# A nanobody against a bacterial DUF177 protein, swap by swap

The target is a bacterial DUF177 domain-containing protein. Its site lies mostly on strands, where aromatic side chains sit among serines and charged residues.

Target sequence: MKIDLTNIPSGSKEISFSLKPDWWKTDFNEDRIVGFESPLSTWFKIYPAGEKIVVDGFLSVRLFLRCDRCLETYTQDLSADFRIYLSMFPFKGEADVELLEDDLSLDFIDGNFLDSDQIIKEQLILNLPMKTLCTKECKGLCPICGCNLNTAMCSCQSRYETFGNVH

Starting nanobody: QWQLVESGGGLVQAGGSLRLSCTASGFTISTRNSAWYRQTAGNEREWVAFIAPNGLTSYAKSVKGRFTISRDNAKNTVYLQMNSLKPEDTAVYYCATRDITPGGPGSKHWGQGTPVTVSS

Modelled complex:
């Protein structure tokens, strides 16, 4: 969604909306998110603070994730509570402000509009766990035959020592 | 001094109900987002429910349809009504709010927690 920032220097906006599961596209650099099981619920509050615009946000969604060990798809709730600081961009005619390339504004601002889709995509990626595991006790795949050790037993295990610290 | 105080936890049988309260002092709760989290031993805090200043609510799938978050602005209090309780709802429940004041530390304010035990 594009959010009009024209009046933000003099006021605030509070916006909430939902994204349907087909909003997610698998062409991101994040292959652990398979898709959404639920709609994504989101809330934004956007307001001025000195020479910055503050974006406070919340999102929640139930994701289809790929397990890092067994590669099976599983579901998990994800929530994110975030704050972003942006440069003030009241007009397109302020070229010096528009050229602040190290500012997050360049990634999220399109003219006088905030790109909430880009913020949501980045917050989803940032708030994934370091390892996406279907369960803490996931046994993963057999390194020899590739079977899922959570649901099958193979004779390959009897031929190898277990390491004392499995990564 | 800014404080959040949770209350209403206790022991309840499966299928029962509890109402948790989170009362703010030193600041106004109605202008802030508020949430409930829960934590079991050895695990990270798990998000449960959220309420925005505009009244938008959201719930974790494990509690949706059973739990209801609400706010009473006159009492400066956020509630969690928990119905159809299950043993897996056993946890310490925390309320949290984020300071939306610009330029501040941006940290969440947490209560001390209220324990809930659901016996079978």
């Amino acid at each position: 969604m594009k959010i009009d920032l024209t009046n933000i220097p003099s006021g605030s906006k509070e916006i909430s909306f939902s994204l349907k599961p087909d909003w997610w596209k698998t062409d991101f650099n994040e292959d652990r998110i398979v898709g959404f099981e639920s709609p994504l619920s989101t809330w934004f509050k956007i307001y001025p603070a000195g020479e910055k615009i503050v974006v406070d946000g919340f999102l929640s969604v139930r994701l289809f994730l790929r397990c890092d060990r067994c590669l099976e798809t599983y579901t998990q709730d994800l929530s994110a509570d975030f704050r972003i600081y942006l440069s003030m961009f009241p007009f397109k005619g302020e070229a010096d402000v528009e050229l602040l390339e190290d500012d997050l504004s360049l990634d999220f601002i399109d003219g006088n509009f905030l790109d909430s889709d880009q913020i949501i995509k980045e917050q989803l990626i940032l708030n994934l766990p370091m390892k996406t595991l279907c369960t803490k006790e996931c046994k993963g795949l057999c390194p020899i035959c590739g079977c899922n050790l959570n649901t099958a037993m193979c004779s390959c295990q009897s031929r190898y020592e277990t390491f004392g610290n499995v990564h | 001094q800014w404080q959040l105080v949770e209350s209403g936890g206790g022991l309840v049988q499966a299928g029962g109900s509890l109402r948790l309260s989170c009362t703010a002092s030193g600041f106004t709760i109605s202008t802030r987002n508020s949430a409930w989290y829960r934590q079991t031993a050895g695990n990270e805090r798990e998000w449960v429910a959220f309420i925005a200043p505009n009244g938008l609510t959201s719930y974790a799938k494990s509690v949706k349809g059973r739990f209801t978050i609400s706010r009473d602005n006159a009492k400066n209090t956020v509630y969690l009504q928990m119905n159809s309780l299950k043993p897996e709802d056993t946890a310490v429940y925390y309320c949290a709010t984020r300071d939306i004041t610009p330029g501040g530390p941006g940290s969440k304010h947490w209560g001390q927690g209220t324990p809930v035990t659901v016996s079978s």

Every structure and effect on binding here is a computed estimate, not a measurement. Numbering runs sequentially along each chain, without an antibody scheme. All swaps are in the binder, and each variant is compared with the parent, the best design so far.

## 1. p.Ala52Gly/p.Thr101Ala

Ala52 in CDR2 rests against target Trp43, while Thr101 in CDR3 grazes target Arg83. Would we regret ordering this pair? Probably; predicted binding gets much worse, and no reliable pose emerges. Glycine may sacrifice packing and loosen the loop, but the swaps cannot be judged separately.

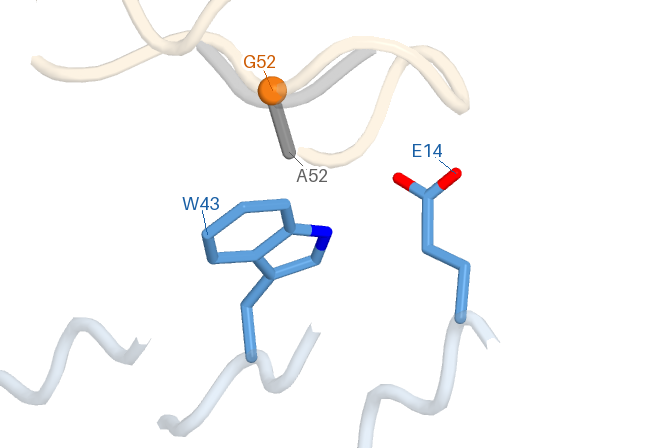
p.Ala52Gly laid onto the parent's pose, with the old side chain gray, the new orange, and target Glu14 and Trp43 blue. Throughout, dashed lines are the polar contacts of just the one model drawn; the discussion ignores those that don't recur across predictions.

## 2. p.Leu56Thr/p.Pro102Gln

Leu56 in CDR2 lies against target Ser16; Pro102 in CDR3 has no steady partner. If both are swapped, does binding suffer? Yes, it is predicted to, and the pose becomes uncertain. Threonine may reach less well than leucine, or losing proline may relax CDR3.

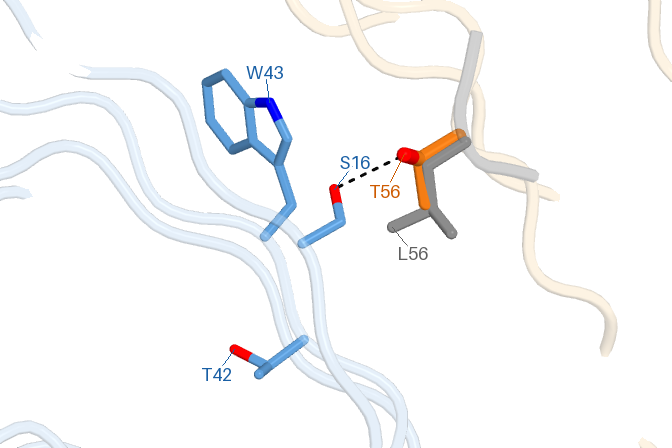
p.Leu56Thr with target Ser16, Thr42 and Trp43.

## 3. p.Leu56Ile

Now Leu56, still against target Ser16, changes alone. Is binding increased, decreased or unchanged? Greatly decreased in the prediction, with no dependable placement. Isoleucine matches leucine in size and greasiness, so shape is the likely problem: like threonine, it branches right beside the backbone.

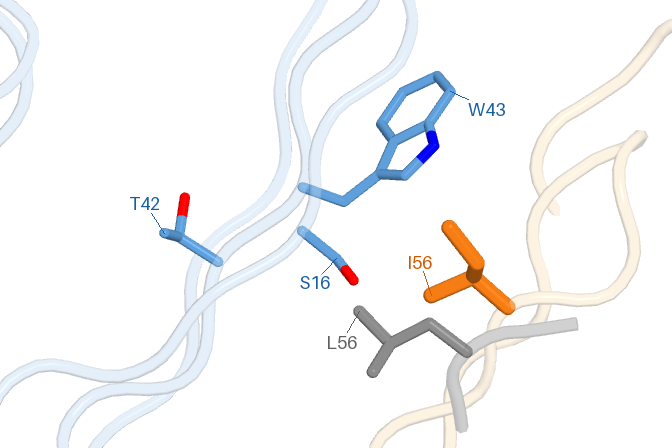
p.Leu56Ile with target Ser16, Thr42 and Trp43.

## 4. p.Asn54Glu

Asn54 in CDR2 hydrogen-bonds to target Ser16 and leans on target Glu14, with a backbone hydrogen bond there too. With glutamate, would binding get stronger? No, it is predicted to weaken sharply. The binder finds no settled pose, plausibly because the new negative charge repels Glu14.

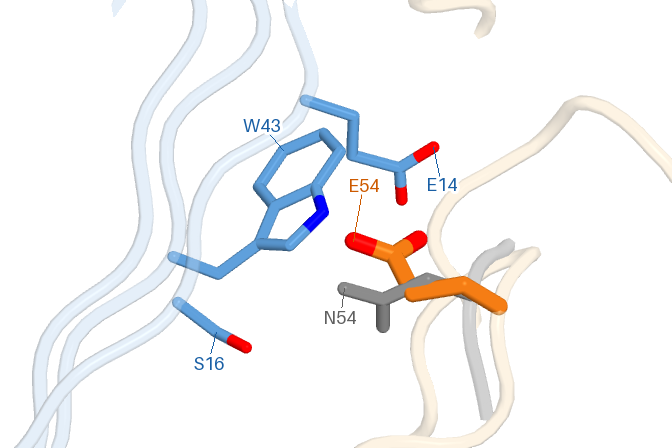
p.Asn54Glu laid onto the parent's pose, with target Glu14, Ser16 and Trp43.

## 5. p.Ala52Pro

Proline replaces the alanine resting on target Trp43. Is this an order we would regret? Not really; predicted binding is about the same, and the parent stays.

Proline keeps the Trp43 contact. Among other shifts, binder Arg98 gains a salt bridge to target Asp56, while binder Ser58 loses its hydrogen bond to target Ser60. Gains and losses may cancel.

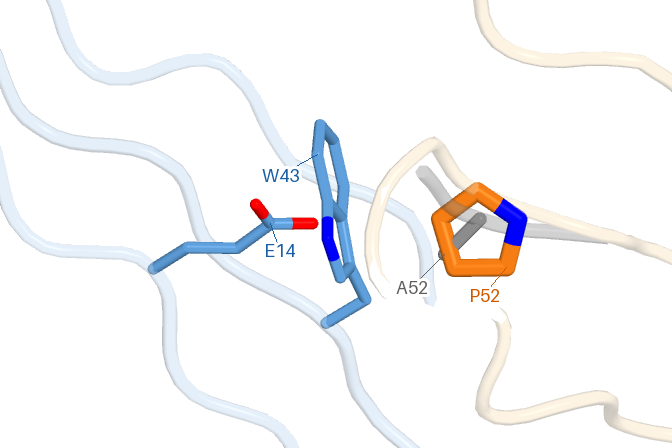
p.Ala52Pro with target Glu14 and Trp43.

## 6. p.Thr31Gln/p.Thr101Ser

Thr31 in CDR1 only brushes target Lys45, as Thr101 does target Arg83. Would binding suffer with these swaps? No, modelled binding actually improves, and this variant becomes the parent.

Gln31 hydrogen-bonds to Lys45, while Ser101 skims target Tyr47 and Arg83. Glutamine's longer reach is a plausible explanation, though neither swap is tested alone.

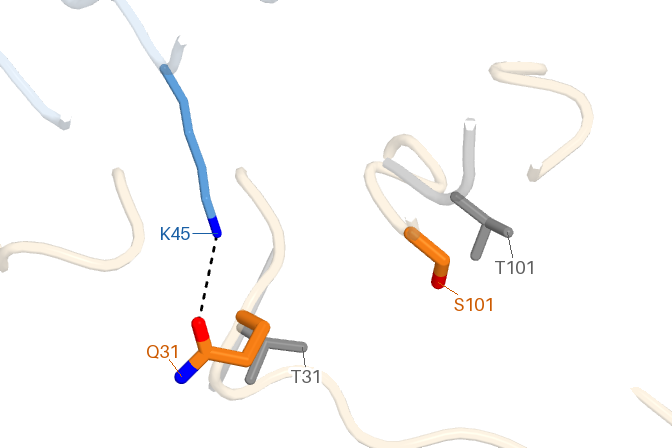
p.Thr31Gln/p.Thr101Ser with target Lys45.

## 7. p.Ile100Glu

Ile100 in CDR3 presses on target Asp56 and makes a backbone hydrogen bond to target Tyr47. Does glutamate move binding up, down or nowhere? Down, by the prediction.

Glu100 merely grazes target Arg83, and binder Gln31 loses its bond to target Lys45. A carboxylate is probably unwelcome beside the acidic Asp56.

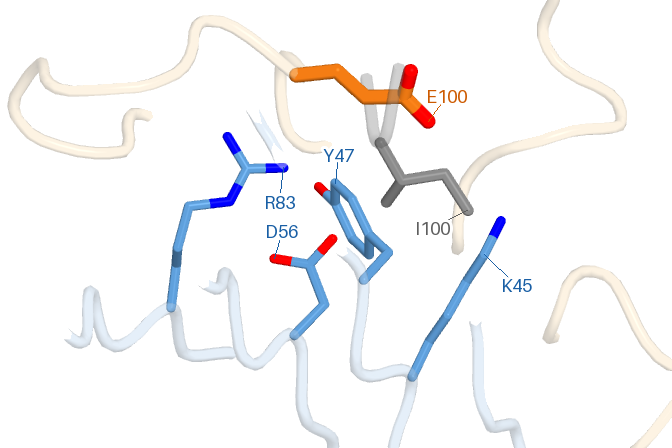
p.Ile100Glu with target Lys45, Tyr47, Asp56 and Arg83.

## 8. p.Ala52Ile/p.Gly103Ala

Ala52 sits against target Trp43, and Gly103 in CDR3 just reaches target Ala49. Would larger residues at both places strengthen binding? No, computed binding falls steeply, leaving no trustworthy pose. Branched isoleucine may crowd Trp43, or CDR3 may need glycine's flexibility; either could be responsible.

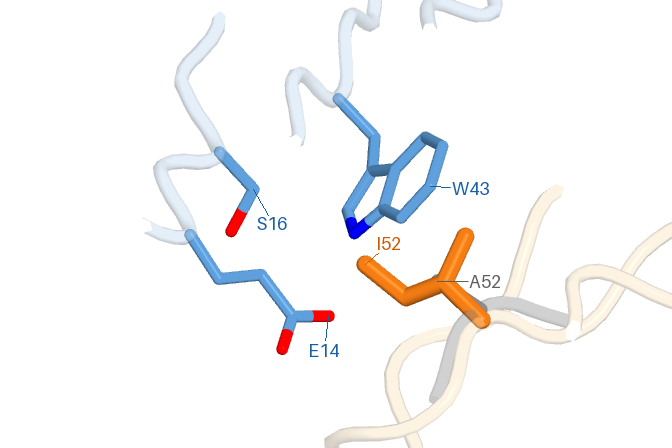
p.Ala52Ile laid onto the parent's pose, with target Glu14, Ser16 and Trp43.

## 9. p.Ala52Asn

The same alanine on target Trp43 becomes a polar amide. Would we be sorry to have ordered it? No, predicted binding improves, and the swap is carried forward.

Asn52 only lightly touches target Glu14 and Trp43, so its own contacts explain little. The benefit may come from rearrangement: binder Asn54 gains a hydrogen bond to Glu14, and binder Asn33 leaves Trp43 to pack and hydrogen-bond with target Asp81. Meanwhile, binder Pro53 comes off Trp43, and binder Gln31 loses its bond to target Lys45.

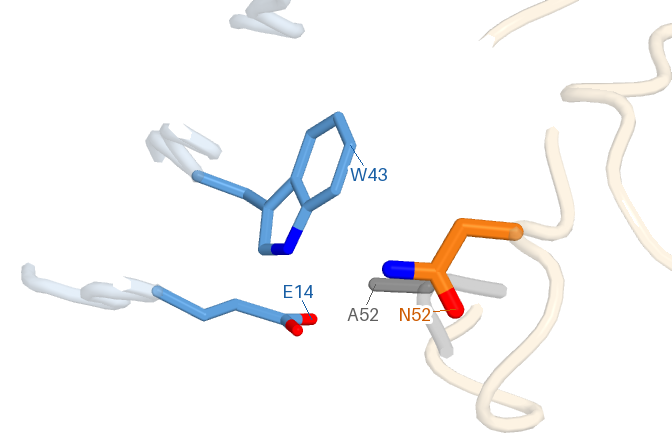
p.Ala52Asn with target Glu14 and Trp43.

## 10. p.Ile100Glu

In this parent, Ile100 lies against target Trp43 as well as Asp56, keeping its backbone bond to target Tyr47. Would glutamate hurt binding here? Yes, severely, the prediction says, and no clear pose remains. The likely repulsion from Asp56 persists, and there is now aromatic packing to lose too.

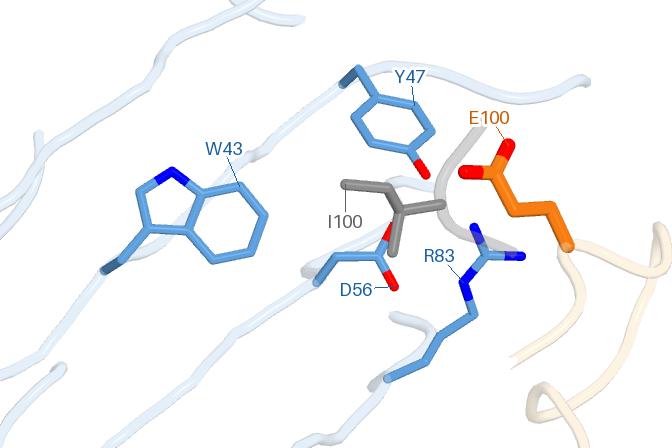
p.Ile100Glu laid onto the parent's pose, with target Trp43, Tyr47, Asp56 and Arg83.

## 11. p.Leu56Phe

Leu56 now rests on target Trp43. With phenylalanine, should we class binding as increased, decreased or unchanged? Increased, as modelled, making this variant the parent.

Phe56 spreads across target Ser16, Thr42, Trp43 and Phe58; a flat ring probably covers this aromatic patch better than leucine can. Binder Asn52 gains a hydrogen bond to target Glu14, and binder Gly42 a backbone one to target Lys136. Binder Asn33 shifts its packing back to Trp43, while CDR3 gives up backbone bonds from Ile100 to target Tyr47 and from Ser101 to target Arg83.

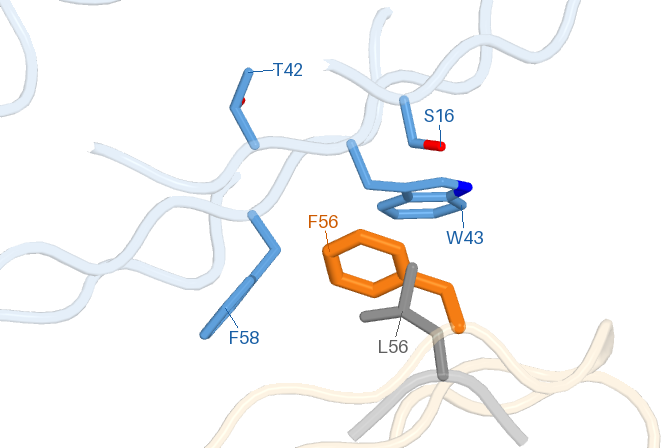
p.Leu56Phe with target Ser16, Thr42, Trp43 and Phe58.

## 12. p.Asn33Arg/p.Arg98Tyr

Asn33 in CDR1 touches target Trp43 and hydrogen-bonds to target Asp81. Arg98 in CDR3 forms salt bridges with target Asp56 and Asp81 and bonds to the backbone of target Phe82. Does this pair make binding stronger? No, predicted binding is far weaker, with no convincing pose. Tyrosine cannot replace the salt bridges, and arginine may be too bulky at 33, but their shares are unknown.

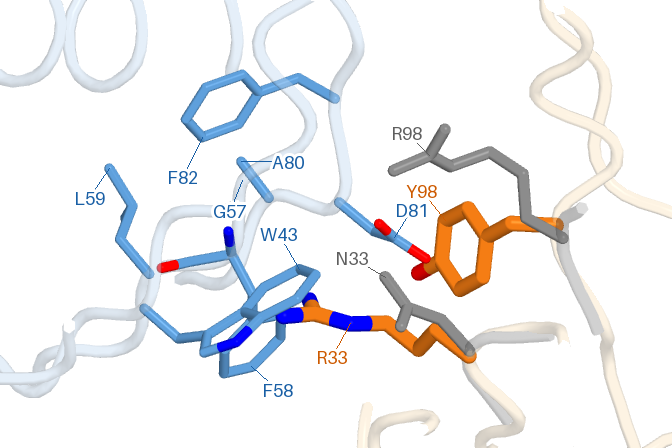
p.Asn33Arg/p.Arg98Tyr laid onto the parent's pose, with target Trp43, Phe58, Asp81, Phe82 and neighbors.

## 13. p.Ile100Asn

Ile100, lying against target Trp43 and Asp56, becomes polar but uncharged. Would we regret this order? Probably; expected binding is much worse, and the placement is unresolved. Since asparagine is neutral, repulsion cannot explain every loss here. Isoleucine's nonpolar bulk seems to matter in itself.

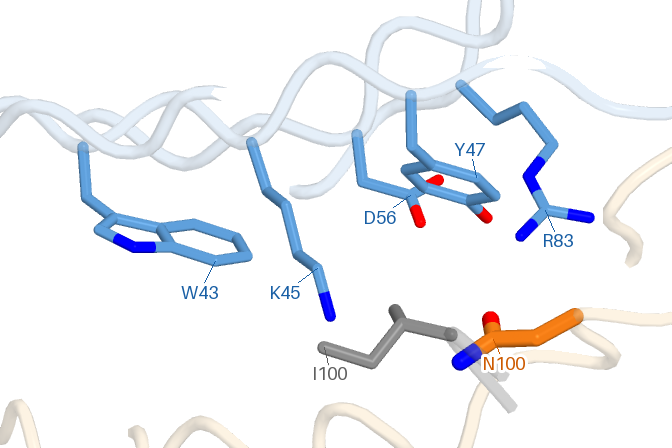
p.Ile100Asn with target Trp43, Lys45, Tyr47, Asp56 and Arg83.

## 14. p.Gly103Ser

Gly103 now makes only glancing contact with target Tyr47. If it becomes serine, does binding suffer? Yes, heavily in the prediction, and the binder has no firm pose. So faint a contact does not explain this. The loop may need a backbone shape that glycine adopts most easily.

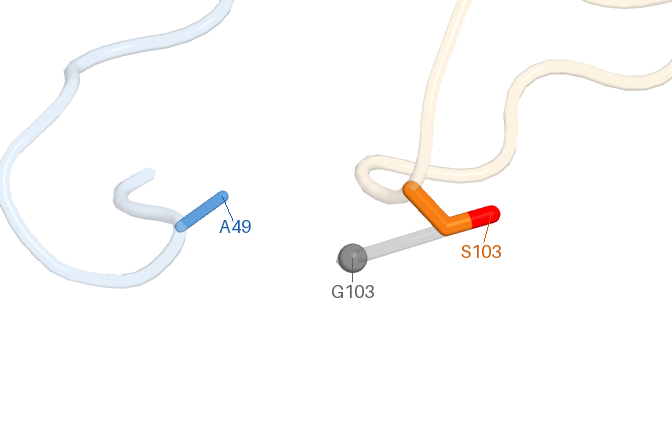
p.Gly103Ser with target Ala49.

## 15. p.Arg98Asn

Arg98 bridges target Asp56 and Asp81 and lies on target Phe82, though close to the like charge of target Arg83. Does asparagine raise binding, lower it or leave it alone? It lowers predicted binding greatly, with no reliable pose. Losing the reach and charge that engage the aspartates probably outweighs any relief from Arg83.

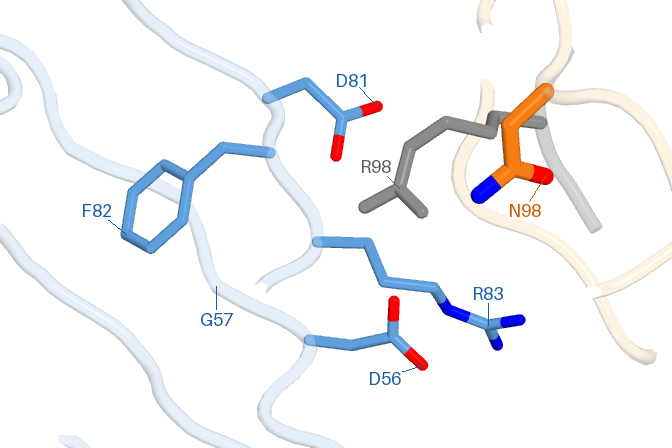
p.Arg98Asn laid onto the parent's pose, with target Asp56, Gly57, Asp81, Phe82 and Arg83.

## What does this target want from a binder?

The best design is variant 11, carrying p.Thr31Gln/p.Ala52Asn/p.Leu56Phe/p.Thr101Ser. Its predicted binding is far better than the start's, and its interface is confidently modelled.

Final sequence: QWQLVESGGGLVQAGGSLRLSCTASGFTISQRNSAWYRQTAGNEREWVAFINPNGFTSYAKSVKGRFTISRDNAKNTVYLQMNSLKPEDTAVYYCATRDISPGGPGSKHWGQGTPVTVSS

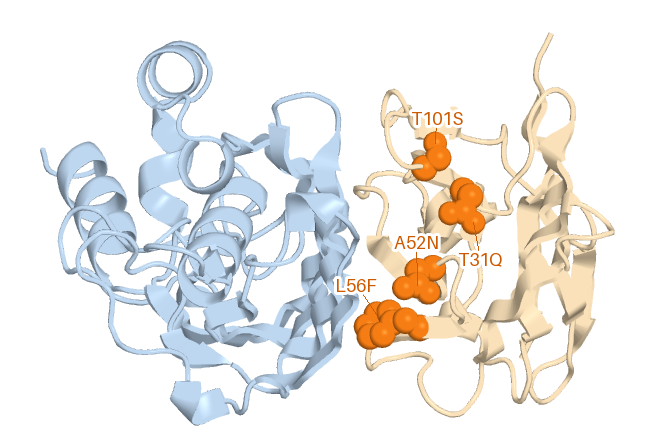
The whole final complex, target pale blue and binder pale orange, with side chains that differ from the start as orange spheres.

The predictions favor covering the target's Trp43 and Phe58. Binder Phe56 touches both, nonpolar Ile100 meets Trp43, and binder Trp47 and Phe50, never varied here, rest on Phe58.

They also favor suitable partners for the target's acids: a long, positive arginine at binder position 98 for Asp56 and Asp81, and neutral amides at 52 and 54 for Glu14 and at 33 for Asp81. Glycine is preferred at binder position 103, probably for loop shape. Gln31 and Ser101 are supported only as a pair, and neither holds a firm contact in the final model.

On the binder, the predictions argue against acidic side chains at 54 or 100, branching beside the backbone at 56, a polar replacement at 100, an added side chain at 103, and giving up the arginine at 98.